# Side-chain substitutions in a minibinder against a decarboxylase

The target was 2-oxo-4-hydroxy-4-carboxy-5-ureidoimidazoline decarboxylase from Actinomycetes, possibly a single domain of it.

Target sequence: MPLALAEFNSAPAAELRPTLTACLAVPRWVDTVLEGRPYADFAALSKAADSATPLRRNEIRDAIAAHPRIGERPTSKGSDADWSRSEQSGVDNADEFAAANAEYEARFGHVFLVCASGRSGEELLANLRSRLGNDPETELDVAGAELAKIAQLRLAKAVTA

Starting binder, 63 residues: SSLSQEEFMEQSLEAMREYLEMAEKGEEFSPKDYYLINMFYRLFADMNDELEAAYNEIRERVR

The two are predicted to dock like this:
Amino acid sequence: MPLALAEFNSAPAAELRPTLTACLAVPRWVDTVLEGRPYADFAALSKAADSATPLRRNEIRDAIAAHPRIGERPTSKGSDADWSRSEQSGVDNADEFAAANAEYEARFGHVFLVCASGRSGEELLANLRSRLGNDPETELDVAGAELAKIAQLRLAKAVTA
Amino acid sequence: SSLSQEEFMEQSLEAMREYLEMAEKGEEFSPKDYYLINMFYRLFADMNDELEAAYNEIRERVR
Repeated sequence: MPLALAEFNSAPAAELRPTLTACLAVPRWVDTVLEGRPYADFAALSKAADSATPLRRNEIRDAIAAHPRIGERPTSKGSDADWSRSEQSGVDNADEFAAANAEYEARFGHVFLVCASGRSGEELLANLRSRLGNDPETELDVAGAELAKIAQLRLAKAVTA
Repeated sequence: SSLSQEEFMEQSLEAMREYLEMAEKGEEFSPKDYYLINMFYRLFADMNDELEAAYNEIRERVR
């Protein structure tokens, strides 16, 4: 259940850490948000969260690794799936996206992260395909920017004005 | 055709509902099934509470 901003501003930091870590598993970002309290409105909170970005590459790697997975190992597990056309999911648009996702994971060794808010299926697929061409460190920085967008969505759900 | 965000999310939710039914029946998932379940979660859980809830329920049942 979301917290009112007044409650967020007054709550003990230790009680908020799990909520903030669920938004973005980067201790420095969490500390930045906690240390900036109290906030006059959500815009001020959002701006403070953004002040901890861009994320450092080690922070991005750690945050990616913290994403939940069921039935998969935390490595390039996409290689265990048979993505031949004969094993389609029955969700045609998802099959093409999933195949590109598996290629991404095989190349970079981590899951593909993108903020889907405001993007069509075509835009998401184009984003993924263009990013397949990035060198690994450039791609890590791009993934970090997407994580920051996701963190803002999660923060907006966790704290209401 | 151009698949809007809403259409892609709705199709993903429909697929996730089917996976939840399979989990409720004790059916086993293939590696591809797990991959798709995790992918739909990563894409849409932050924007669709039902999809997030279905994922969490599947996770509880397959462990």

The site included target loops around Ile70, Trp83 and Ala116, a helical face from Ala94 to Glu105, and the basic residues Arg154 and Lys157. The binder's second helix supplied most of the contacts, flanked by its first and third. All structures and binding effects here were computed, and experiments might show something different.

Each variant was built on and compared with the best design so far, called the working design.

## 1. I37W + N38K + D49F

Binder Ile37 lay against target Ile70. Binder Asn38 touched target Arg69 and hydrogen-bonded to Glu72 and the Ile70 backbone, while binder Asp49 formed a salt bridge with target Lys157.

The variant was predicted to destabilize the complex severely and was dropped. No reliable binding mode emerged. Phenylalanine cannot form a salt bridge, and lysine may have been repelled by target Arg69, but neither effect was tested alone.

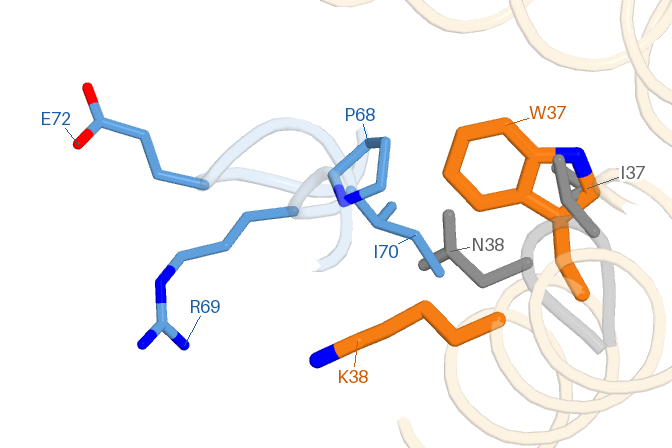
N38K and I37W near target Pro68, Arg69, Ile70 and Glu72, with old side chains in gray, new ones in orange and target residues in blue. In every panel, a dashed line is a polar contact in that particular model; the description keeps to bonds found in a majority of the models.

## 2. Q5L + K32R + M47L

Binder Gln5 hydrogen-bonded to the backbone of target Gly118 and Arg119, and binder Met47 rested on target Ala116 and Ser117. Binder Lys32 contacted target Trp83, hydrogen-bonded to the Glu87 backbone and paired with Asp95.

These substitutions were predicted to be very harmful, so the starting design stayed. The binder could not be placed with confidence. Arginine keeps lysine's charge but has a broader tip, and leucine cannot replace glutamine's hydrogen bonds; either might have mattered.

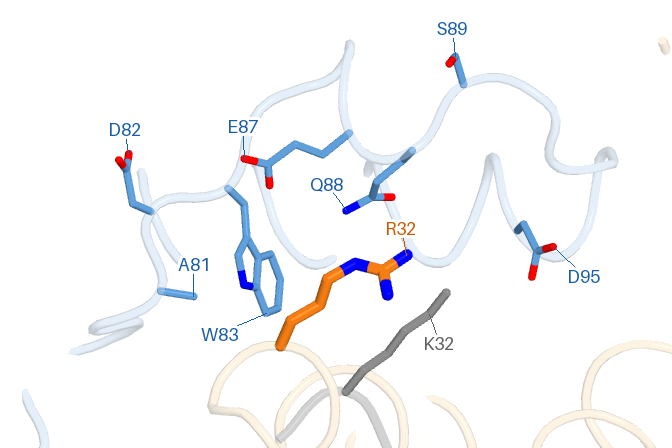
K32R among target residues including Trp83, Glu87 and Asp95.

## 3. K32Y + F44R

Binder Lys32 again gave up its place by target Trp83, Glu87 and Asp95, this time alongside binder Phe44, which touched target Ala116.

The pair was predicted to destabilize the complex greatly and was discarded. Its position on the target was uncertain. Losing the Asp95 salt bridge and bringing a charge to a nonpolar contact were both plausible causes.

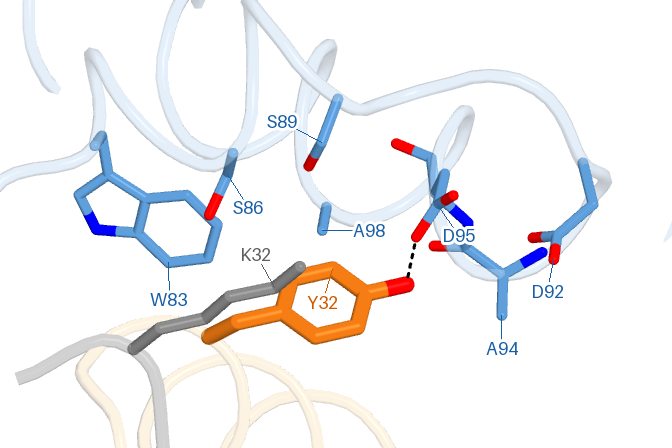
K32Y with target Trp83, Ser89, Asp95 and their neighbors.

## 4. Q5F + R42V + Y55F

Binder Gln5 hydrogen-bonded to the target's Gly118–Arg119 backbone. Binder Arg42 formed a salt bridge with target Glu105 but sat close to the like-charged Arg69, and binder Tyr55 touched target Ile70.

Together they were predicted to stabilize the complex, and this became the working design. Phe5 lay along target Ala116 to Gly118, Val42 met target His67 and Leu113, and Phe55 covered target Pro68 to Ile70. Added nonpolar contact and relief of charge repulsion may have outweighed the lost polar bonds, including those of binder Tyr35. The credit could not be divided.

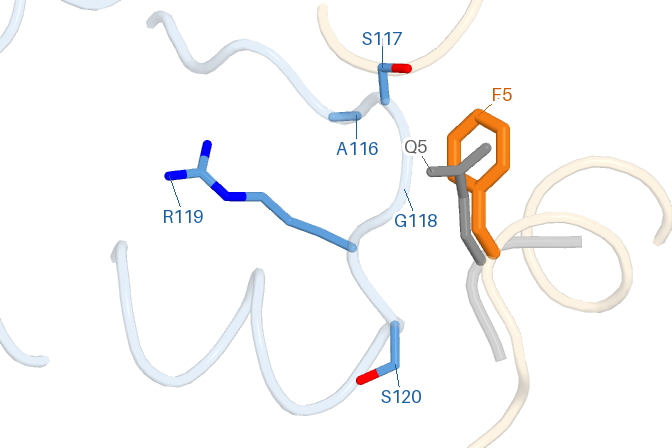
Q5F beside the target segment from Ala116 to Ser120.

## 5. P31N + M47E

Binder Pro31, in the second helix, only grazed target Ala81. Binder Met47 contacted target Ala116 and Ser117.

The combination was predicted to be helpful and was carried forward. Glu47 hydrogen-bonded to target Ser117, while Asn31 just brushed target Trp83. A carboxylate is a good acceptor for a serine hydroxyl, but the changed backbone freedom at position 31 could also have contributed.

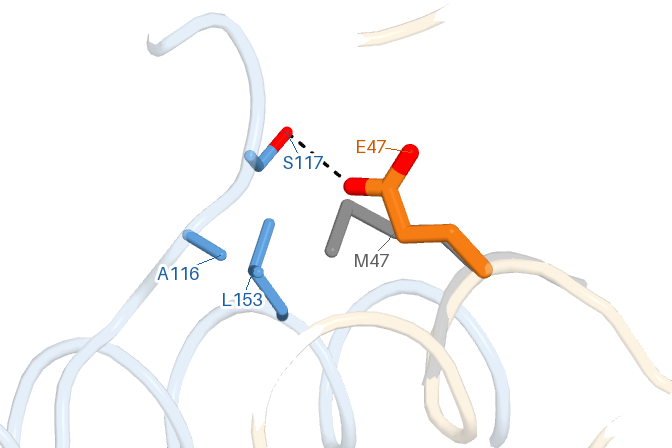
M47E with target Ala116, Ser117 and Leu153.

## 6. Q11R + L43F

Binder Gln11 made only glancing contact with target Val91 and Asp92. Binder Leu43 sat against target Ala116 and Leu124.

This variant was predicted to be harmful and was not kept. Phe43 additionally reached target Phe97, Phe112 and Val114, but Arg11 found no stable partner. Binder Lys32 also lost its backbone hydrogen bond to target Glu87 and some nearby contact. Losses elsewhere may have offset the better-filled pocket.

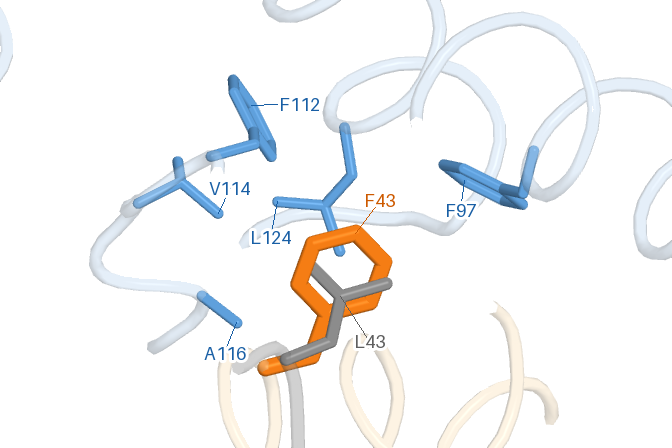
L43F among target Phe97, Phe112, Val114, Ala116 and Leu124.

## 7. F5L + N38M

Binder Phe5 spanned target Ala116 to Arg119. Binder Asn38 touched target Arg69 and Ile70 and hydrogen-bonded to the Ile70 backbone.

The substitutions were predicted to destabilize the complex, leaving the working design unchanged. Leu5 scarcely reached the target, and Met38 kept its neighbors without the hydrogen bond. The backbone bond between binder Leu3 and target Gly121 also disappeared. Both new side chains probably held their loops less well.

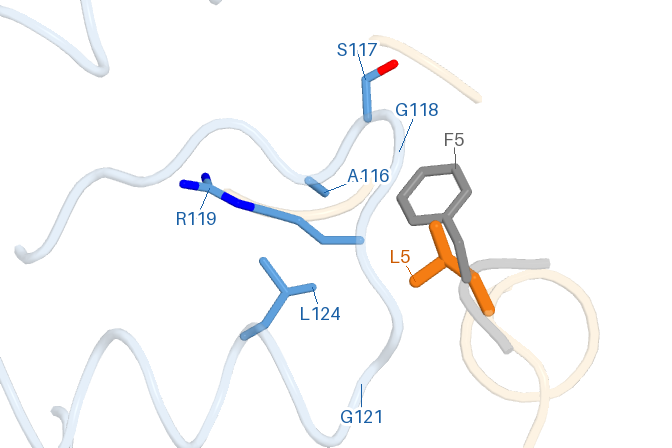
F5L near target Ala116 to Arg119, Gly121 and Leu124.

## 8. D33E + L43F

Binder Asp33 had no persistent target contact, and binder Leu43 touched target Ala116 and Leu124.

The pair was predicted to stabilize the complex and entered the working design. The longer Glu33 reached target Glu87, and Phe43 again extended to target Phe97, Phe112 and Val114, a nonpolar pocket suited to an aromatic ring. L43F had now appeared in both a loss and a gain, so its partner substitution evidently mattered, and its own effect remained unresolved.

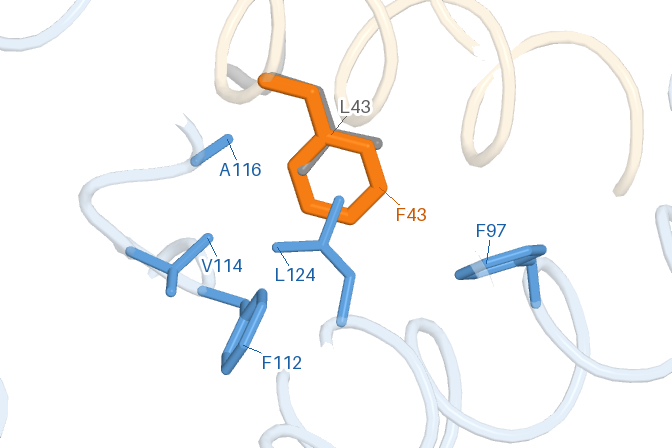
L43F with the target's Phe97, Phe112, Val114, Ala116 and Leu124.

## 9. Q11E + M39F + F55D

Binder Gln11 now hydrogen-bonded to the backbone of target Asp92. Binder Met39 contacted target Phe97, Asn101 and Leu128, and binder Phe55 lay on target Pro68 and Ile70.

A large destabilization of the complex was predicted, and the variant was set aside. No dependable bound structure was obtained. Glu11 might have repelled target Asp92, Phe39 might have crowded the pocket, and Asp55 would have put a charge on a nonpolar patch.

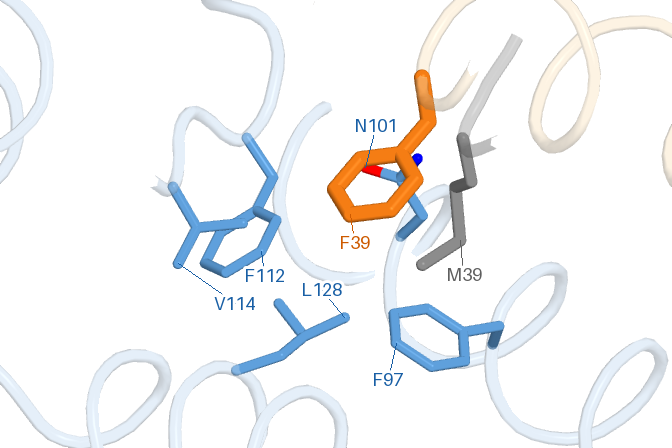
M39F among target Phe97, Asn101, Phe112, Val114 and Leu128.

## 10. E33M + I58R

Binder Glu33 touched target Glu87, and binder Ile58, in the third helix, touched target Ile70.

This pair was predicted to be very harmful and was rejected. Both new side chains kept the same partners, while binder Tyr34 moved from target Ile70 toward Arg69 and Glu72. Arginine may have suited the nonpolar Ile70 poorly, but the contacts did not explain so large a loss.

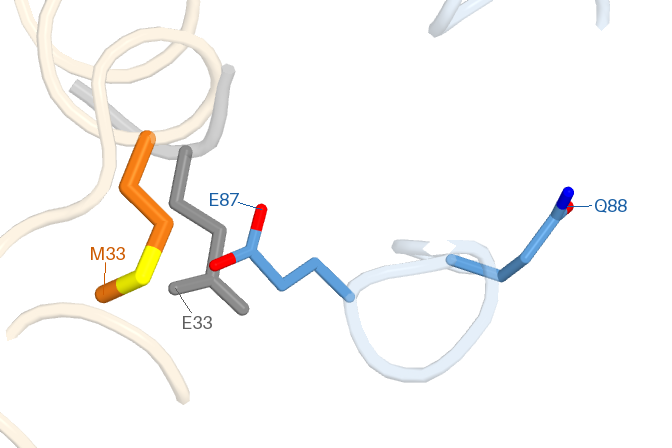
E33M beside target Glu87 and Gln88.

## 11. Y34K + D46N

Binder Tyr34 rested on target Ile70, and binder Asp46 formed a salt bridge with target Arg154.

The variant was predicted to destabilize the complex sharply and went no further. The model found no convincing placement for it. Asparagine resembles aspartate in shape but lacks its charge, so the loss could have come from the broken ion pair, the missing ring at position 34, or both.

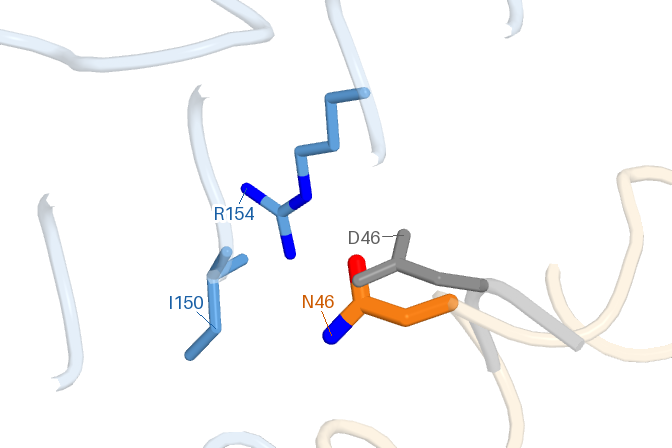
D46N near target Ile150 and Arg154, with the variant superimposed on the earlier design's pose.

## 12. Y35W + V42I

Binder Tyr35 contacted target Pro74, Trp83, Ala98, Ala102 and Glu105. Binder Val42 touched target Leu113.

Enlarging both was predicted to be harmful, so the working design stood. Trp35 added target Arg69 and Asn101, and Ile42 added target His67, while binder Lys32 lost some contact with target Asp95. The extra bulk may have strained the fit: more contact need not mean a better predicted complex.

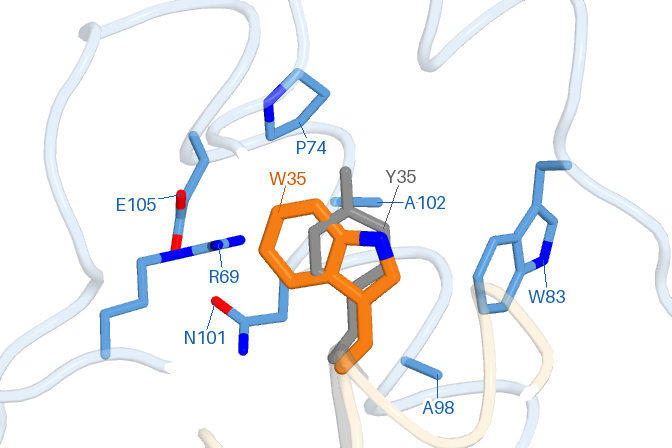
Y35W among target residues including Pro74, Trp83, Asn101 and Glu105.

## 13. S2R + F5Y + F43Y

Binder Ser2 hydrogen-bonded to target Glu122. Binder Phe5 lay along target Ala116 to Arg119, and binder Phe43 occupied the pocket by target Phe97 and Val114.

The set was predicted to be strongly harmful and was abandoned. Arg2 formed a salt bridge with target Glu122, and both tyrosines kept the phenylalanines' contacts, so the contacts alone offered no explanation. One possibility was the cost of burying an unpaired hydroxyl at position 43.

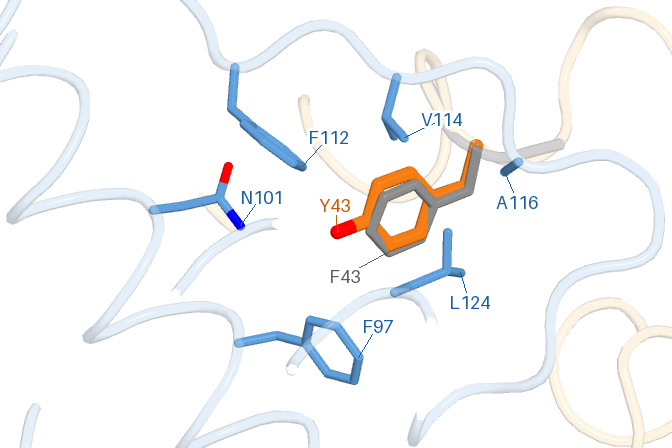
F43Y with target Phe97, Asn101, Phe112, Val114, Ala116 and Leu124.

## 14. L36H + F40H

Binder Leu36 sat on target Ala94 and Ala98, and binder Phe40 on target Val91.

The two histidines were predicted to destabilize the complex markedly and were not retained. His36 hydrogen-bonded to target Asp95 and the Ala94 backbone, but His40 had no lasting contact, and binder Phe8 also left target Val91. The new polar bonds apparently could not repay the lost hydrophobic contact.

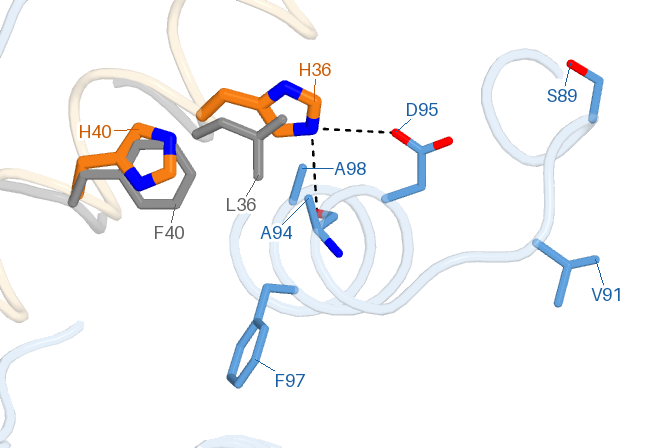
L36H and F40H near target Val91, Ala94, Asp95 and Ala98.

## 15. N31P

Binder Asn31 only skimmed target Asp80 and Trp83. This substitution restored the starting residue.

On its own it was predicted to be very harmful, so Asn31 stayed. Pro31 touched target Ala81, but more distant contacts vanished: binder Phe5 with target Gly118, binder Tyr35 with target Glu105, and binder Phe40 with target Val91. Proline's rigid ring may have shifted how the helix sat. The result suggested that P31N had contributed in variant 5.

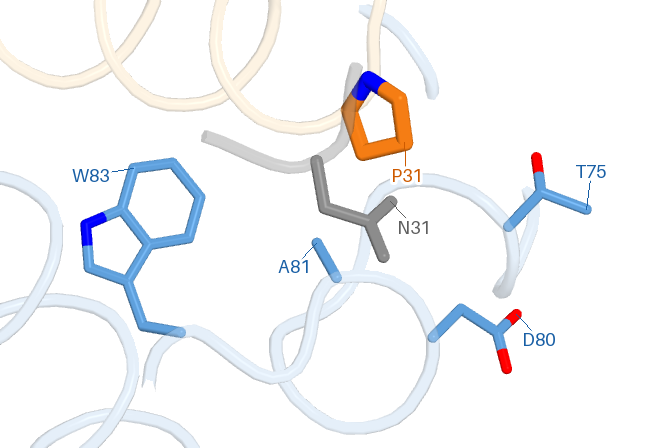
N31P beside target Thr75, Asp80, Ala81 and Trp83.

## 16. Y19H + K32I + N38G

Binder Tyr19 lay at the fringe of target Gln88 and Ser89. Binder Lys32 touched target Trp83 and Glu87 and paired with Asp95, and binder Asn38 hydrogen-bonded to the target's Ile70 backbone.

The changes were predicted to destabilize the complex heavily, and none was kept. No trustworthy arrangement of the two chains emerged. Removing both polar anchors was a likely cause, and glycine also tends to weaken helices.

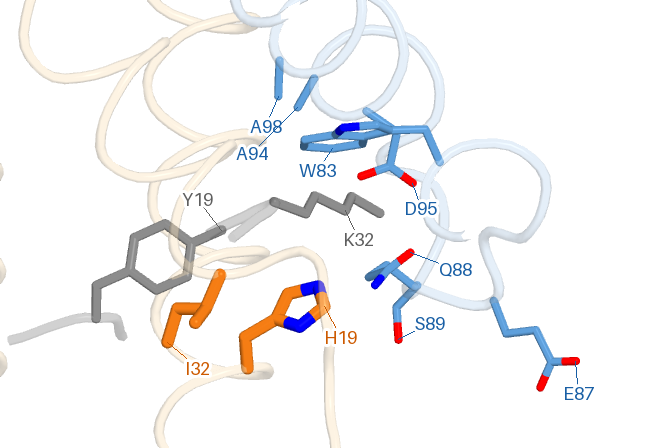
K32I and Y19H with target residues including Trp83, Gln88, Ser89 and Asp95.

## 17. M39L

Binder Met39, midway along the second helix, contacted target Phe97, Asn101 and Leu128.

This single substitution was predicted to stabilize the complex and was adopted. Leu39 kept target Phe97 and Asn101 and exchanged Leu128 for Phe112. Elsewhere, binder Glu33 gained a salt bridge with target Arg85, and binder Ser2 and Tyr35 gained hydrogen bonds to target Ser120 and Asn101, respectively. The shorter, less flexible leucine may have let the helix settle more closely.

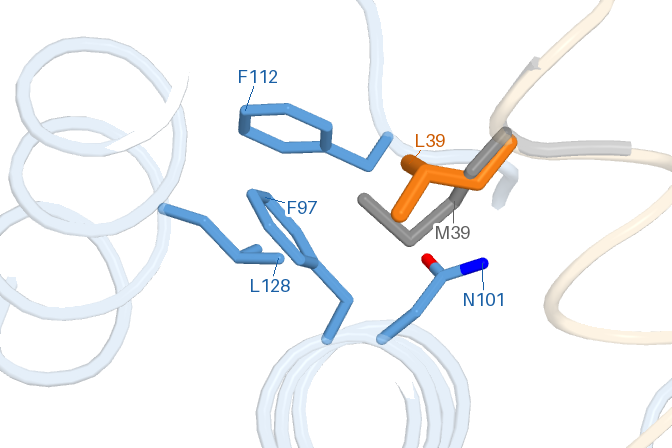
M39L among target Phe97, Asn101, Phe112 and Leu128.

## What the predictions favor at this site

The best design was variant 17, carrying Q5F + P31N + D33E + M39L + R42V + L43F + M47E + Y55F. It was predicted to be far better than the start, with a confidently modelled interface.

Final sequence: SSLSFEEFMEQSLEAMREYLEMAEKGEEFSNKEYYLINLFYVFFADENDELEAAFNEIRERVR

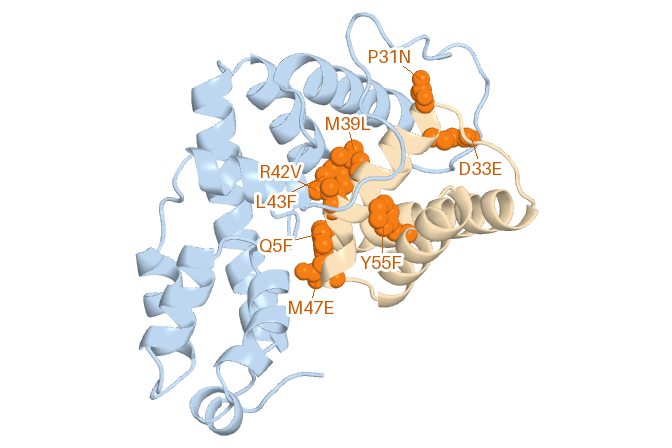
The final complex, with the target in pale blue, the binder in pale orange and side chains that differ from the start as orange spheres.

The predictions favored a nonpolar center, with binder Leu39 and Phe43 against target Phe97 and its neighbors, Val42 by target Leu113, and Leu36 and Phe40 over target Ala94 and Val91. Aromatic rings covered the flanks: binder Phe5 on the target's Ala116–Arg119 loop, Tyr35 by target Trp83, and Tyr34 and Phe55 on target Ile70.

Around this center, they favored matched polar partners: binder Lys32 with target Asp95, Glu33 with target Arg85, Asp46 with target Arg154, Glu47 with target Ser117, and Asn38 with the target's Ile70 backbone.

Only leucine over methionine at binder position 39 and asparagine over proline at 31 were shown by single substitutions; the other preferences were inferred from combinations. On that evidence, the predictions favored avoiding proline at 31, replacements for Lys32 or Asn38, polar groups on the nonpolar patches, and added bulk at 35 and 42 together.